# Designing a minibinder for Glomeraceae adenosine kinase

The target is adenosine kinase from Glomeraceae: MLTETSNDYILLGIGNSLIDLFVYNNEEVEKLIKKYGLLPKPIDKDFNKINGFLNEVSKYPDTLKVPGGTAQNSLRGAQRLLPPNSTVIIGCIGKDEMGKILRRVLNNDGVRTEYTEIDDYPTGVSSFSKLSNNNYFVRNNKGAATQYNLEDLKSPSKWKFVENAKYIYVCGFILKENFHIVKEIYKHALENNKIYATNLGSVKLVTKYKYRMDEISPYWDIIFGNESEALAFAEMSNWNTTDIFEVTKKLAQLPKHSSNFVRMALITRDARSTIYADQNGTIKEYPIIPIAENDLIDATGAGDSFVGGFLSQFIQGKSIDECIMAGHKLANYIIRQVGTQYDSYDSFEHNEVNY

Starting binder: MEKLSEKEKKLLDKLYEESKKYVEEKLGLKNFRPLNKKGQKVLASYLKSGYPVPVYWELEEDPDFVVEVRAWLKDGKLKFEIVQIDI

Predicted starting complex, target first:
Amino acid sequence: MLTETSNDYILLGIGNSLIDLFVYNNEEVEKLIKKYGLLPKPIDKDFNKINGFLNEVSKYPDTLKVPGGTAQNSLRGAQRLLPPNSTVIIGCIGKDEMGKILRRVLNNDGVRTEYTEIDDYPTGVSSFSKLSNNNYFVRNNKGAATQYNLEDLKSPSKWKFVENAKYIYVCGFILKENFHIVKEIYKHALENNKIYATNLGSVKLVTKYKYRMDEISPYWDIIFGNESEALAFAEMSNWNTTDIFEVTKKLAQLPKHSSNFVRMALITRDARSTIYADQNGTIKEYPIIPIAENDLIDATGAGDSFVGGFLSQFIQGKSIDECIMAGHKLANYIIRQVGTQYDSYDSFEHNEVNY
Amino acid sequence: MEKLSEKEKKLLDKLYEESKKYVEEKLGLKNFRPLNKKGQKVLASYLKSGYPVPVYWELEEDPDFVVEVRAWLKDGKLKFEIVQIDI
């Protein structure tokens, strides 16, 4: 039970609700490719065959099934450093076993799930496997994640979480298929003086959807990204600079509608320092926490965990130094696993990074 | 935008030629094109300093298929690793 129930579900995450499958049984994967008539190429988009394949590999005893999607991963990280019942995720899933797994794992991580369940689409899945010849076989079906319904979002049962949240983290990837949702959320955040945080998503997203980012950037209060994404943003904006410190500052200084929050930009650089800049022209560089090469297993969730750690301390009114340190600590923990995996969620009083 | 030296141009040409071949062989696919070729001064600078750099390839017949390749220079030779496939 939280001691301050008025802060319940203060952080809302919105993004693609996906399960990531990490498949290790290369010989069996190759047999399934033949069975379903799949080719090791992405342009075979027969979703019935893809869903058959995904269903079978998900049943292998050693297939790792972890929540994916940047908003989900970030909120799971944030919740570990926040009082119980601080986080809620909104998204769309299918009525299937993968959807049940997502709900169970996020709930076990302390994140409230307010998923919309639909019949017509399966829960979104991303699978990754290395074949015996070291080629990669990747199959994705984003499924239900792309099927946000604005009327359902605005229903009283869902919208009350939007109205209650003080901090809204919107994954950049939903700019592609769910821009209509993004538009409702940023307008709401501005009108109600809420913190709107986002990420740049990927170099692909920045390159192909810059025009949508330009429409929403005046509403951004906190921008997360990595160096490649920031440099791509600078390039698509014709800033004529590749100085990552200058790029980070320019991101923080983009035109902004609200004057109530000083915009911040946080740019991670893998094993190098993180760069902070704000709208007032502050620029700071923060060294990462070192990791031995043997301990580095999978860097995939590092960015998401950084965001979670940062937001958890920011929401609690901590200094920027403390926010970035928490982000670095959580990222350092997560890169020691395959996928974004956390230990069992602790009770209400577990508000410190202990990884 | 800063101009590339002749040495940097040769290094970047080699980077793109060899990373394309690497992706084609690893995935068994043809007809990749660079997602973009901007920011090349930063790529050349990091590569010369021994830092790994990303190179992004999109499939011409399915531009939503984008491959991120990590590249680095070791003992004067380029090395590659596919980091992510974004579909």

All structures and effects on binding described here are computational predictions, not measurements.

## E25→K + F65→V

What follows from reversing a charge in the binder's first helix and shrinking a loop aromatic?

Result: Predicted binding is essentially unchanged, so the starting design remains the current lead. K25 makes a backbone hydrogen bond to target N135, where E25 has no consistent partner. V65 rests against target P42 as F65 does, suggesting that this contact needs no ring.

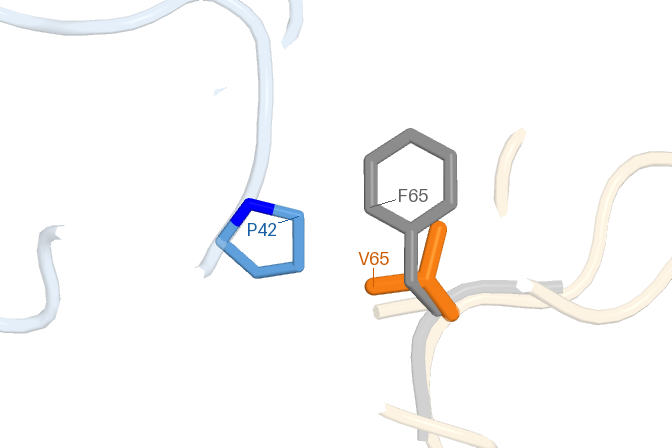
Binder F65→V beside target P42, with the old side chain gray, the new one orange and target residues blue. Each close-up shows one of several predicted models, with close polar atoms joined by dashes; only those that persist from model to model count as bonds in the text.

## L27→S

How does a small polar residue fare in place of this first-helix leucine?

Result: Predicted binding is weaker, and the lead stays. Both residues only graze target P40, so the contacts do not explain the loss.

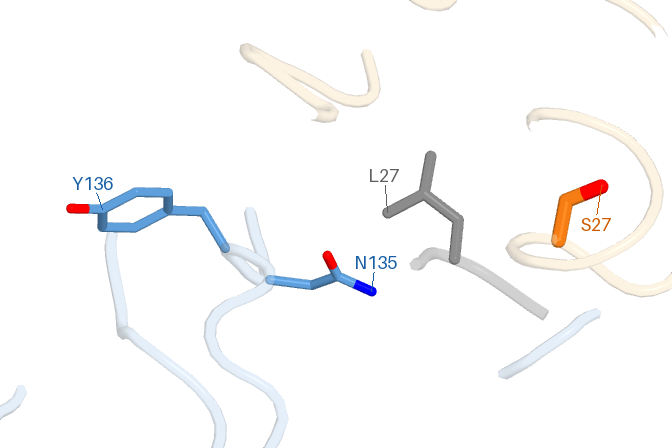
Binder L27→S near target N135 and Y136.

## E25→D + E58→L + D64→A

What if one binder acid is shortened and two become nonpolar?

Result: This is predicted to diminish binding greatly, and the design is dropped. In the lead, binder E58 and D64 form salt bridges with target K208 and K176, respectively. The variant cannot be placed reliably. Losing those charge pairs is a plausible cause, though no replacement is tested alone.

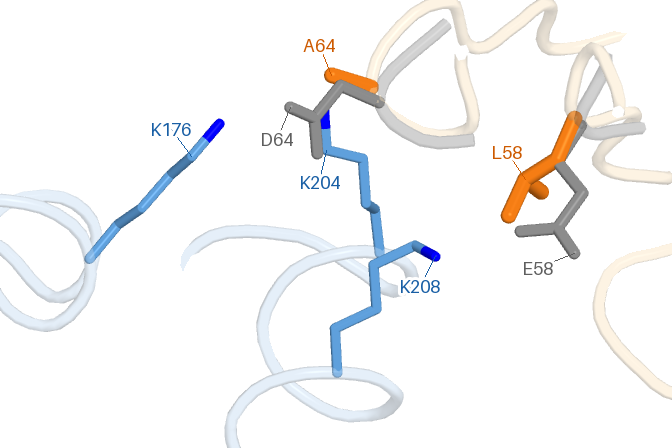
Binder D64→A + E58→L overlaid on the lead's pose, with target K176, K204 and K208.

## V42→E

Does an acid in the binder's second helix change the prediction?

Result: Predicted binding holds about level, and V42 stays. Valine brushes target L231 and T242, whereas glutamate lies against T242 and hydrogen-bonds to it. Binder Y56 also gains a hydrogen bond to target S228. These bonds may merely repay the cost of shedding water.

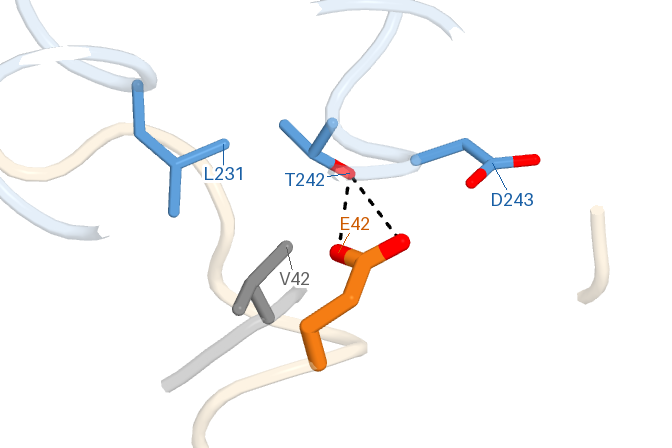
Binder V42→E with target L231, T242 and D243.

## G39→D + D64→P + I87→R

What happens when binder loops receive an acid, a proline and a base?

Result: Predicted binding is much weaker, so the lead stands. No dependable bound arrangement emerges. Proline cannot keep binder D64's salt bridge to target K176 and may disturb its backbone hydrogen bond to target K204. Binder G39 and I87 have only glancing contacts, but their replacements could also contribute.

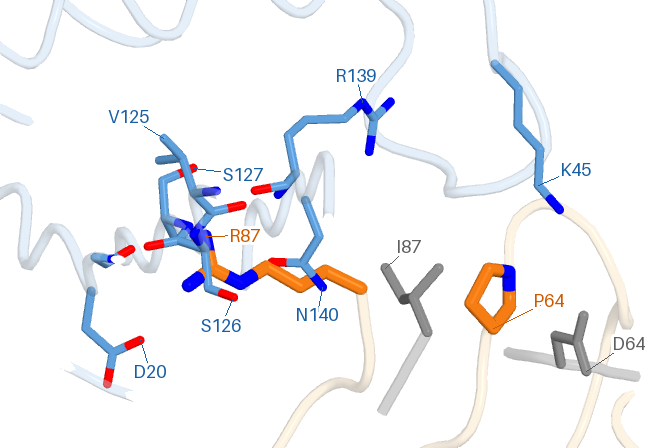
Binder I87→R + D64→P overlaid on the lead's pose, with target residues including K45, S127, R139 and N140.

## L27→W + E61→L

How does the binder respond to a bulky helix aromatic and a nonpolar loop residue?

Result: The pair is predicted to diminish binding and is set aside. W27 meets target P40 more fully than leucine does, but L61 loses glutamate's contact with target I43, and binder F65 leaves target P42. These losses may outweigh the gains, which include a salt bridge from binder D64 to target K45.

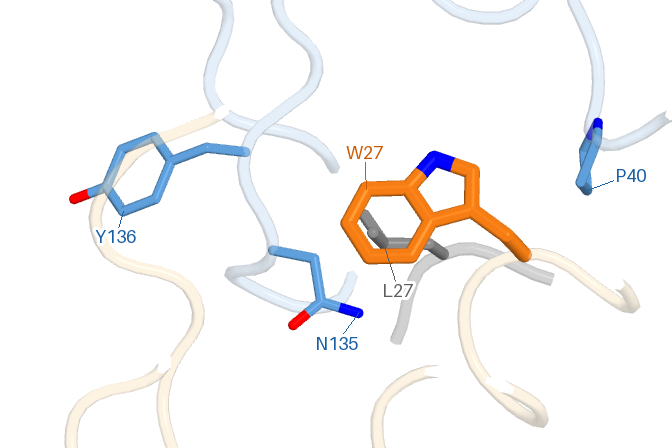
Binder L27→W with target P40, N135 and Y136.

## L35→P + Y51→W + P52→A

What comes of adding one loop proline, removing another and enlarging an aromatic?

Result: Predicted binding is far weaker, and none of the replacements is kept. In the lead, binder L35 covers target V203 and T207, while Y51 and, faintly, P52 meet target R272. The variant's placement is uncertain. Moving prolines could reshape both loops, but the individual effects cannot be separated.

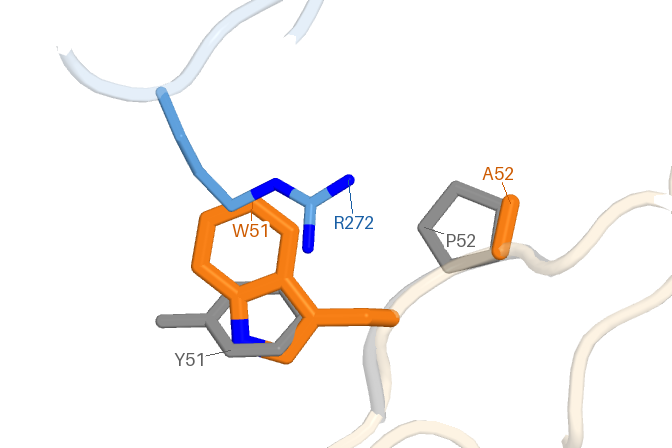
Binder Y51→W + P52→A overlaid on the lead's pose, beside target R272.

## P54→I + L59→Y

What do larger side chains do in the binder's second strand?

Result: They are predicted to diminish binding, leaving the lead in place. I54 loses proline's light touch on target S228, and position 59 shifts from target P42 to I43. Either change could spoil the fit.

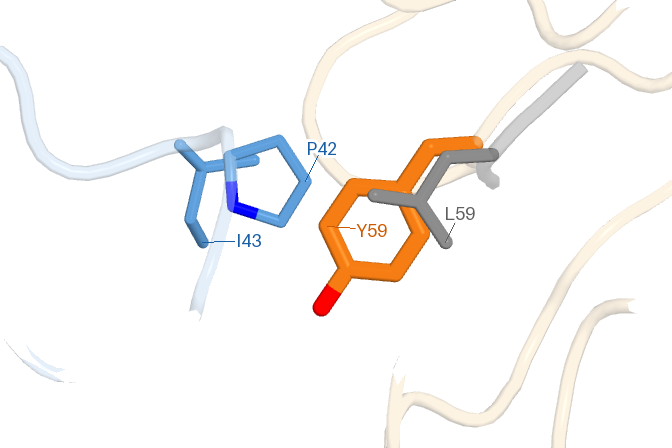
Binder L59→Y with target P42 and I43.

## L35→I

Does it matter where this loop side chain branches?

Result: With isoleucine, predicted binding is weaker, so leucine stays. Binder L35 reaches target V203 and T207, but I35 keeps only V203. Branching nearer the backbone probably suits this surface less well, despite similar size and hydrophobicity.

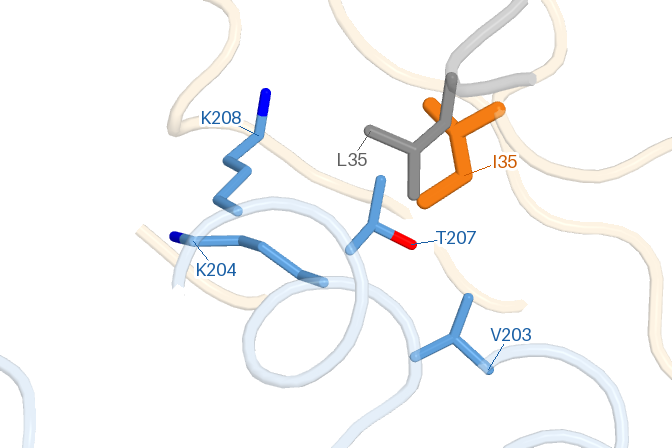
Binder L35→I with target V203, K204, T207 and K208.

## Q40→K + D86→E

How does a second-helix lysine fare alongside a longer acid in the fourth strand?

Result: The pair is predicted to boost binding, and this design becomes the current lead. Binder E86 stays against target K204, trading aspartate's salt bridge and backbone hydrogen bond there for a hydrogen bond to target S202. Neither residue at binder position 40 consistently meets the target, so glutamate's reach may matter, although its effect is not isolated.

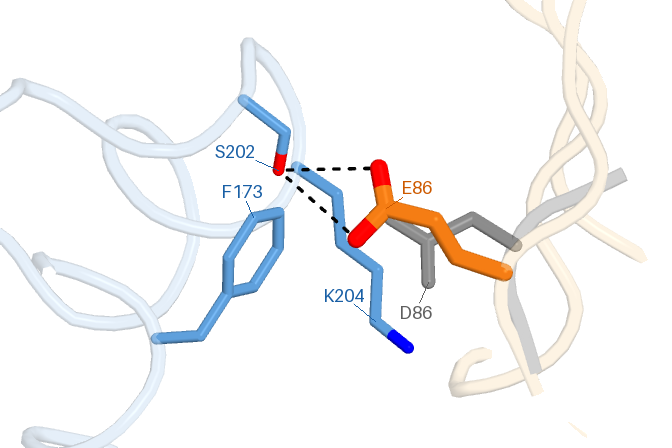
Binder D86→E with target F173, S202 and K204.

## L27→F + Y56→F + I87→F

What is the effect of phenylalanine at these three binder positions?

Result: Predicted binding is stronger, and all three carry forward. F27 settles against target Y136 and V138. F87 lies across target F128, V138, R139 and N140, with a backbone hydrogen bond to N140. Their predecessors only skim the target, while F56 keeps tyrosine's contacts with target V203 and S228. Fuller coverage of the nonpolar strand surface may explain the joint gain.

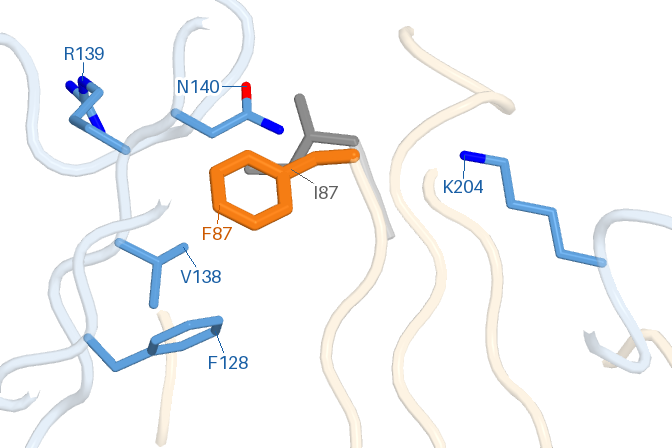
Binder I87→F with target F128, V138, R139, N140 and K204.

## E25→N + K26→R + F65→R

What if two helix neighbors change while a loop aromatic becomes arginine?

Result: The combination is predicted to diminish binding sharply and is discarded. In the lead, binder E25 and K26 make backbone hydrogen bonds along target N134 to Y136, and F65 sits against target P42 and V138. The variant has no trustworthy docked position. A charge on that nonpolar patch may be costly, though the helix replacements could share the blame.

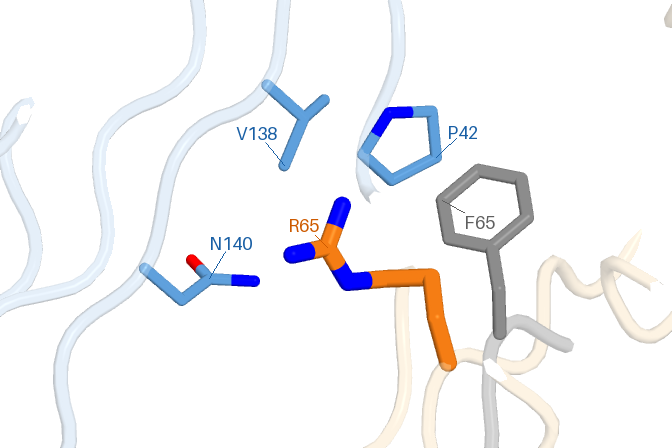
Binder F65→R with target P42, V138 and N140.

## F56→Q

How does a polar amide compare with this second-strand ring?

Result: Glutamine gives weaker predicted binding, so F56 remains. Q56 still meets target V203 and hydrogen-bonds to target S228. However, binder salt bridges rearrange, with E58 switching from target K208 to K204, and binder D64 loses its backbone hydrogen bond to K204. A rigid ring may cover V203 better and steady the neighboring contacts.

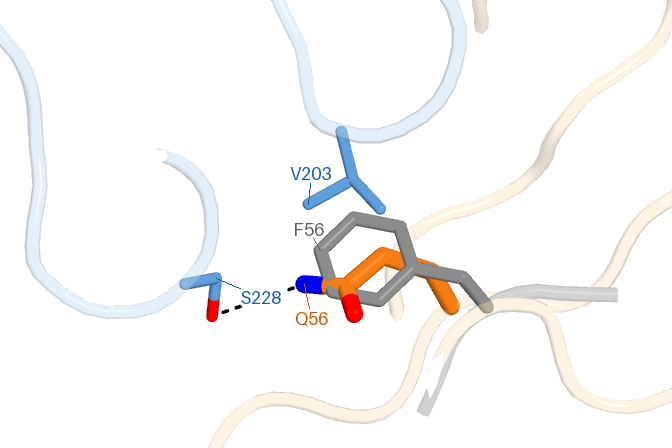
Binder F56→Q with target V203 and S228.

## L35→F + P63→Y + E86→D

What happens when two loop aromatics accompany a return to aspartate?

Result: Predicted binding is weaker, and the lead is retained. Binder F35 additionally reaches target K208, Y63 preserves the backbone hydrogen bond to K208, and D86 keeps the bond to target S202 while regaining a salt bridge to K204. These contacts offer no clear reason for the decline.

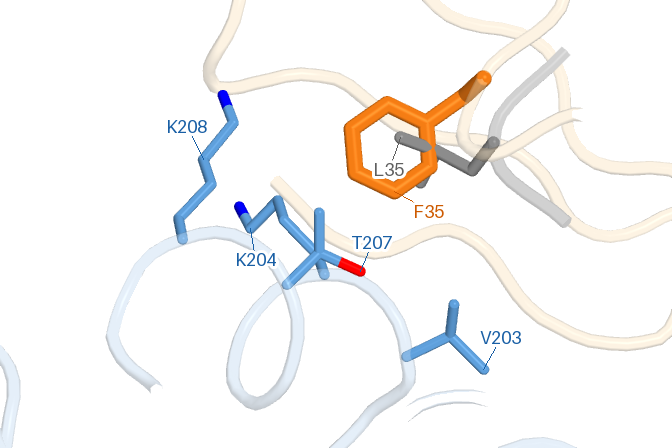
Binder L35→F with target V203, K204, T207 and K208.

## N36→M

How does a flexible nonpolar side chain fare at this loop position?

Result: Methionine is predicted to boost binding and joins the lead. Binder N36 scarcely reaches target E235, whereas M36 nestles against target V203 and A232. Binder K37 and K38 also gain backbone hydrogen bonds to E235. Methionine probably buries nonpolar surface and helps seat the loop.

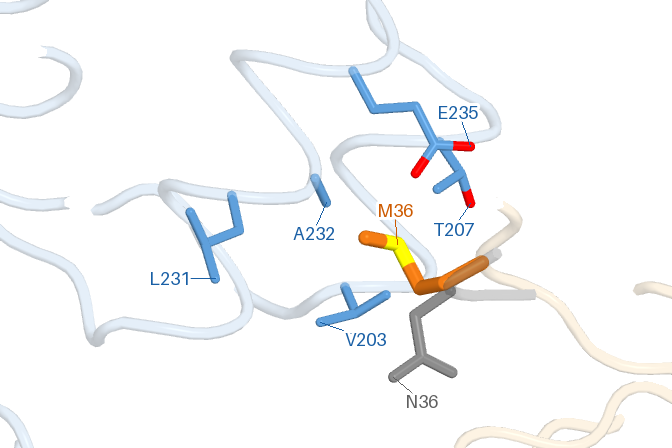
Binder N36→M with target V203, T207, L231, A232 and E235.

## What this target wants from a binder

The best design carries L27→F + N36→M + Q40→K + Y56→F + D86→E + I87→F. Its interface is confidently modelled, and its predicted binding is far stronger than the starting design's.

Final binder: MEKLSEKEKKLLDKLYEESKKYVEEKFGLKNFRPLMKKGKKVLASYLKSGYPVPVFWELEEDPDFVVEVRAWLKDGKLKFEIVQIEF

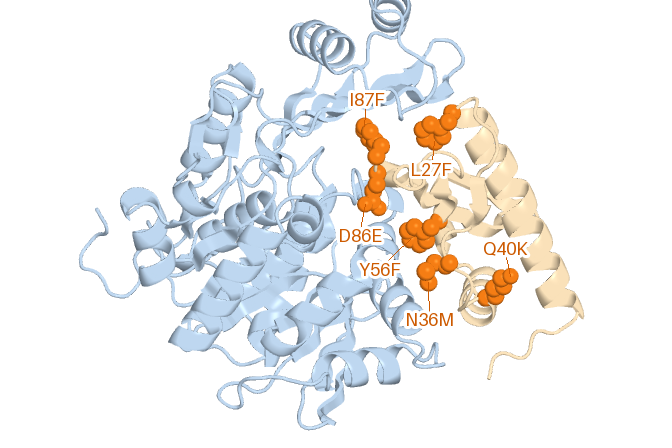
The final complex, with the target pale blue, the binder pale orange and side chains that differ from the start as orange spheres.

The predictions favor nonpolar coverage of two target surfaces. Around target V203, single replacements support leucine at binder position 35, methionine at 36 and a ring at 56. On the target strands bearing F128, Y136 and V138, binder F27 and F87 join I82 and I85, although these rings are tested only as part of a group.

Acids appear to suit the target's lysines: binder E58 pairs with target K208, D64 with K176, and E86 lies against K204 while bonding to S202. Binder F65 against target P42, Y46 and Y51 against target R272, and backbone bonds to target N135, Y136 and E235 round out the interface.

The predictions disfavor serine at binder position 27, isoleucine at 35 and glutamine at 56. The largest predicted losses come from combinations that remove binder D64, put proline at 35 or put arginine at 65. An added hydrogen bond or salt bridge does not by itself ensure stronger predicted binding.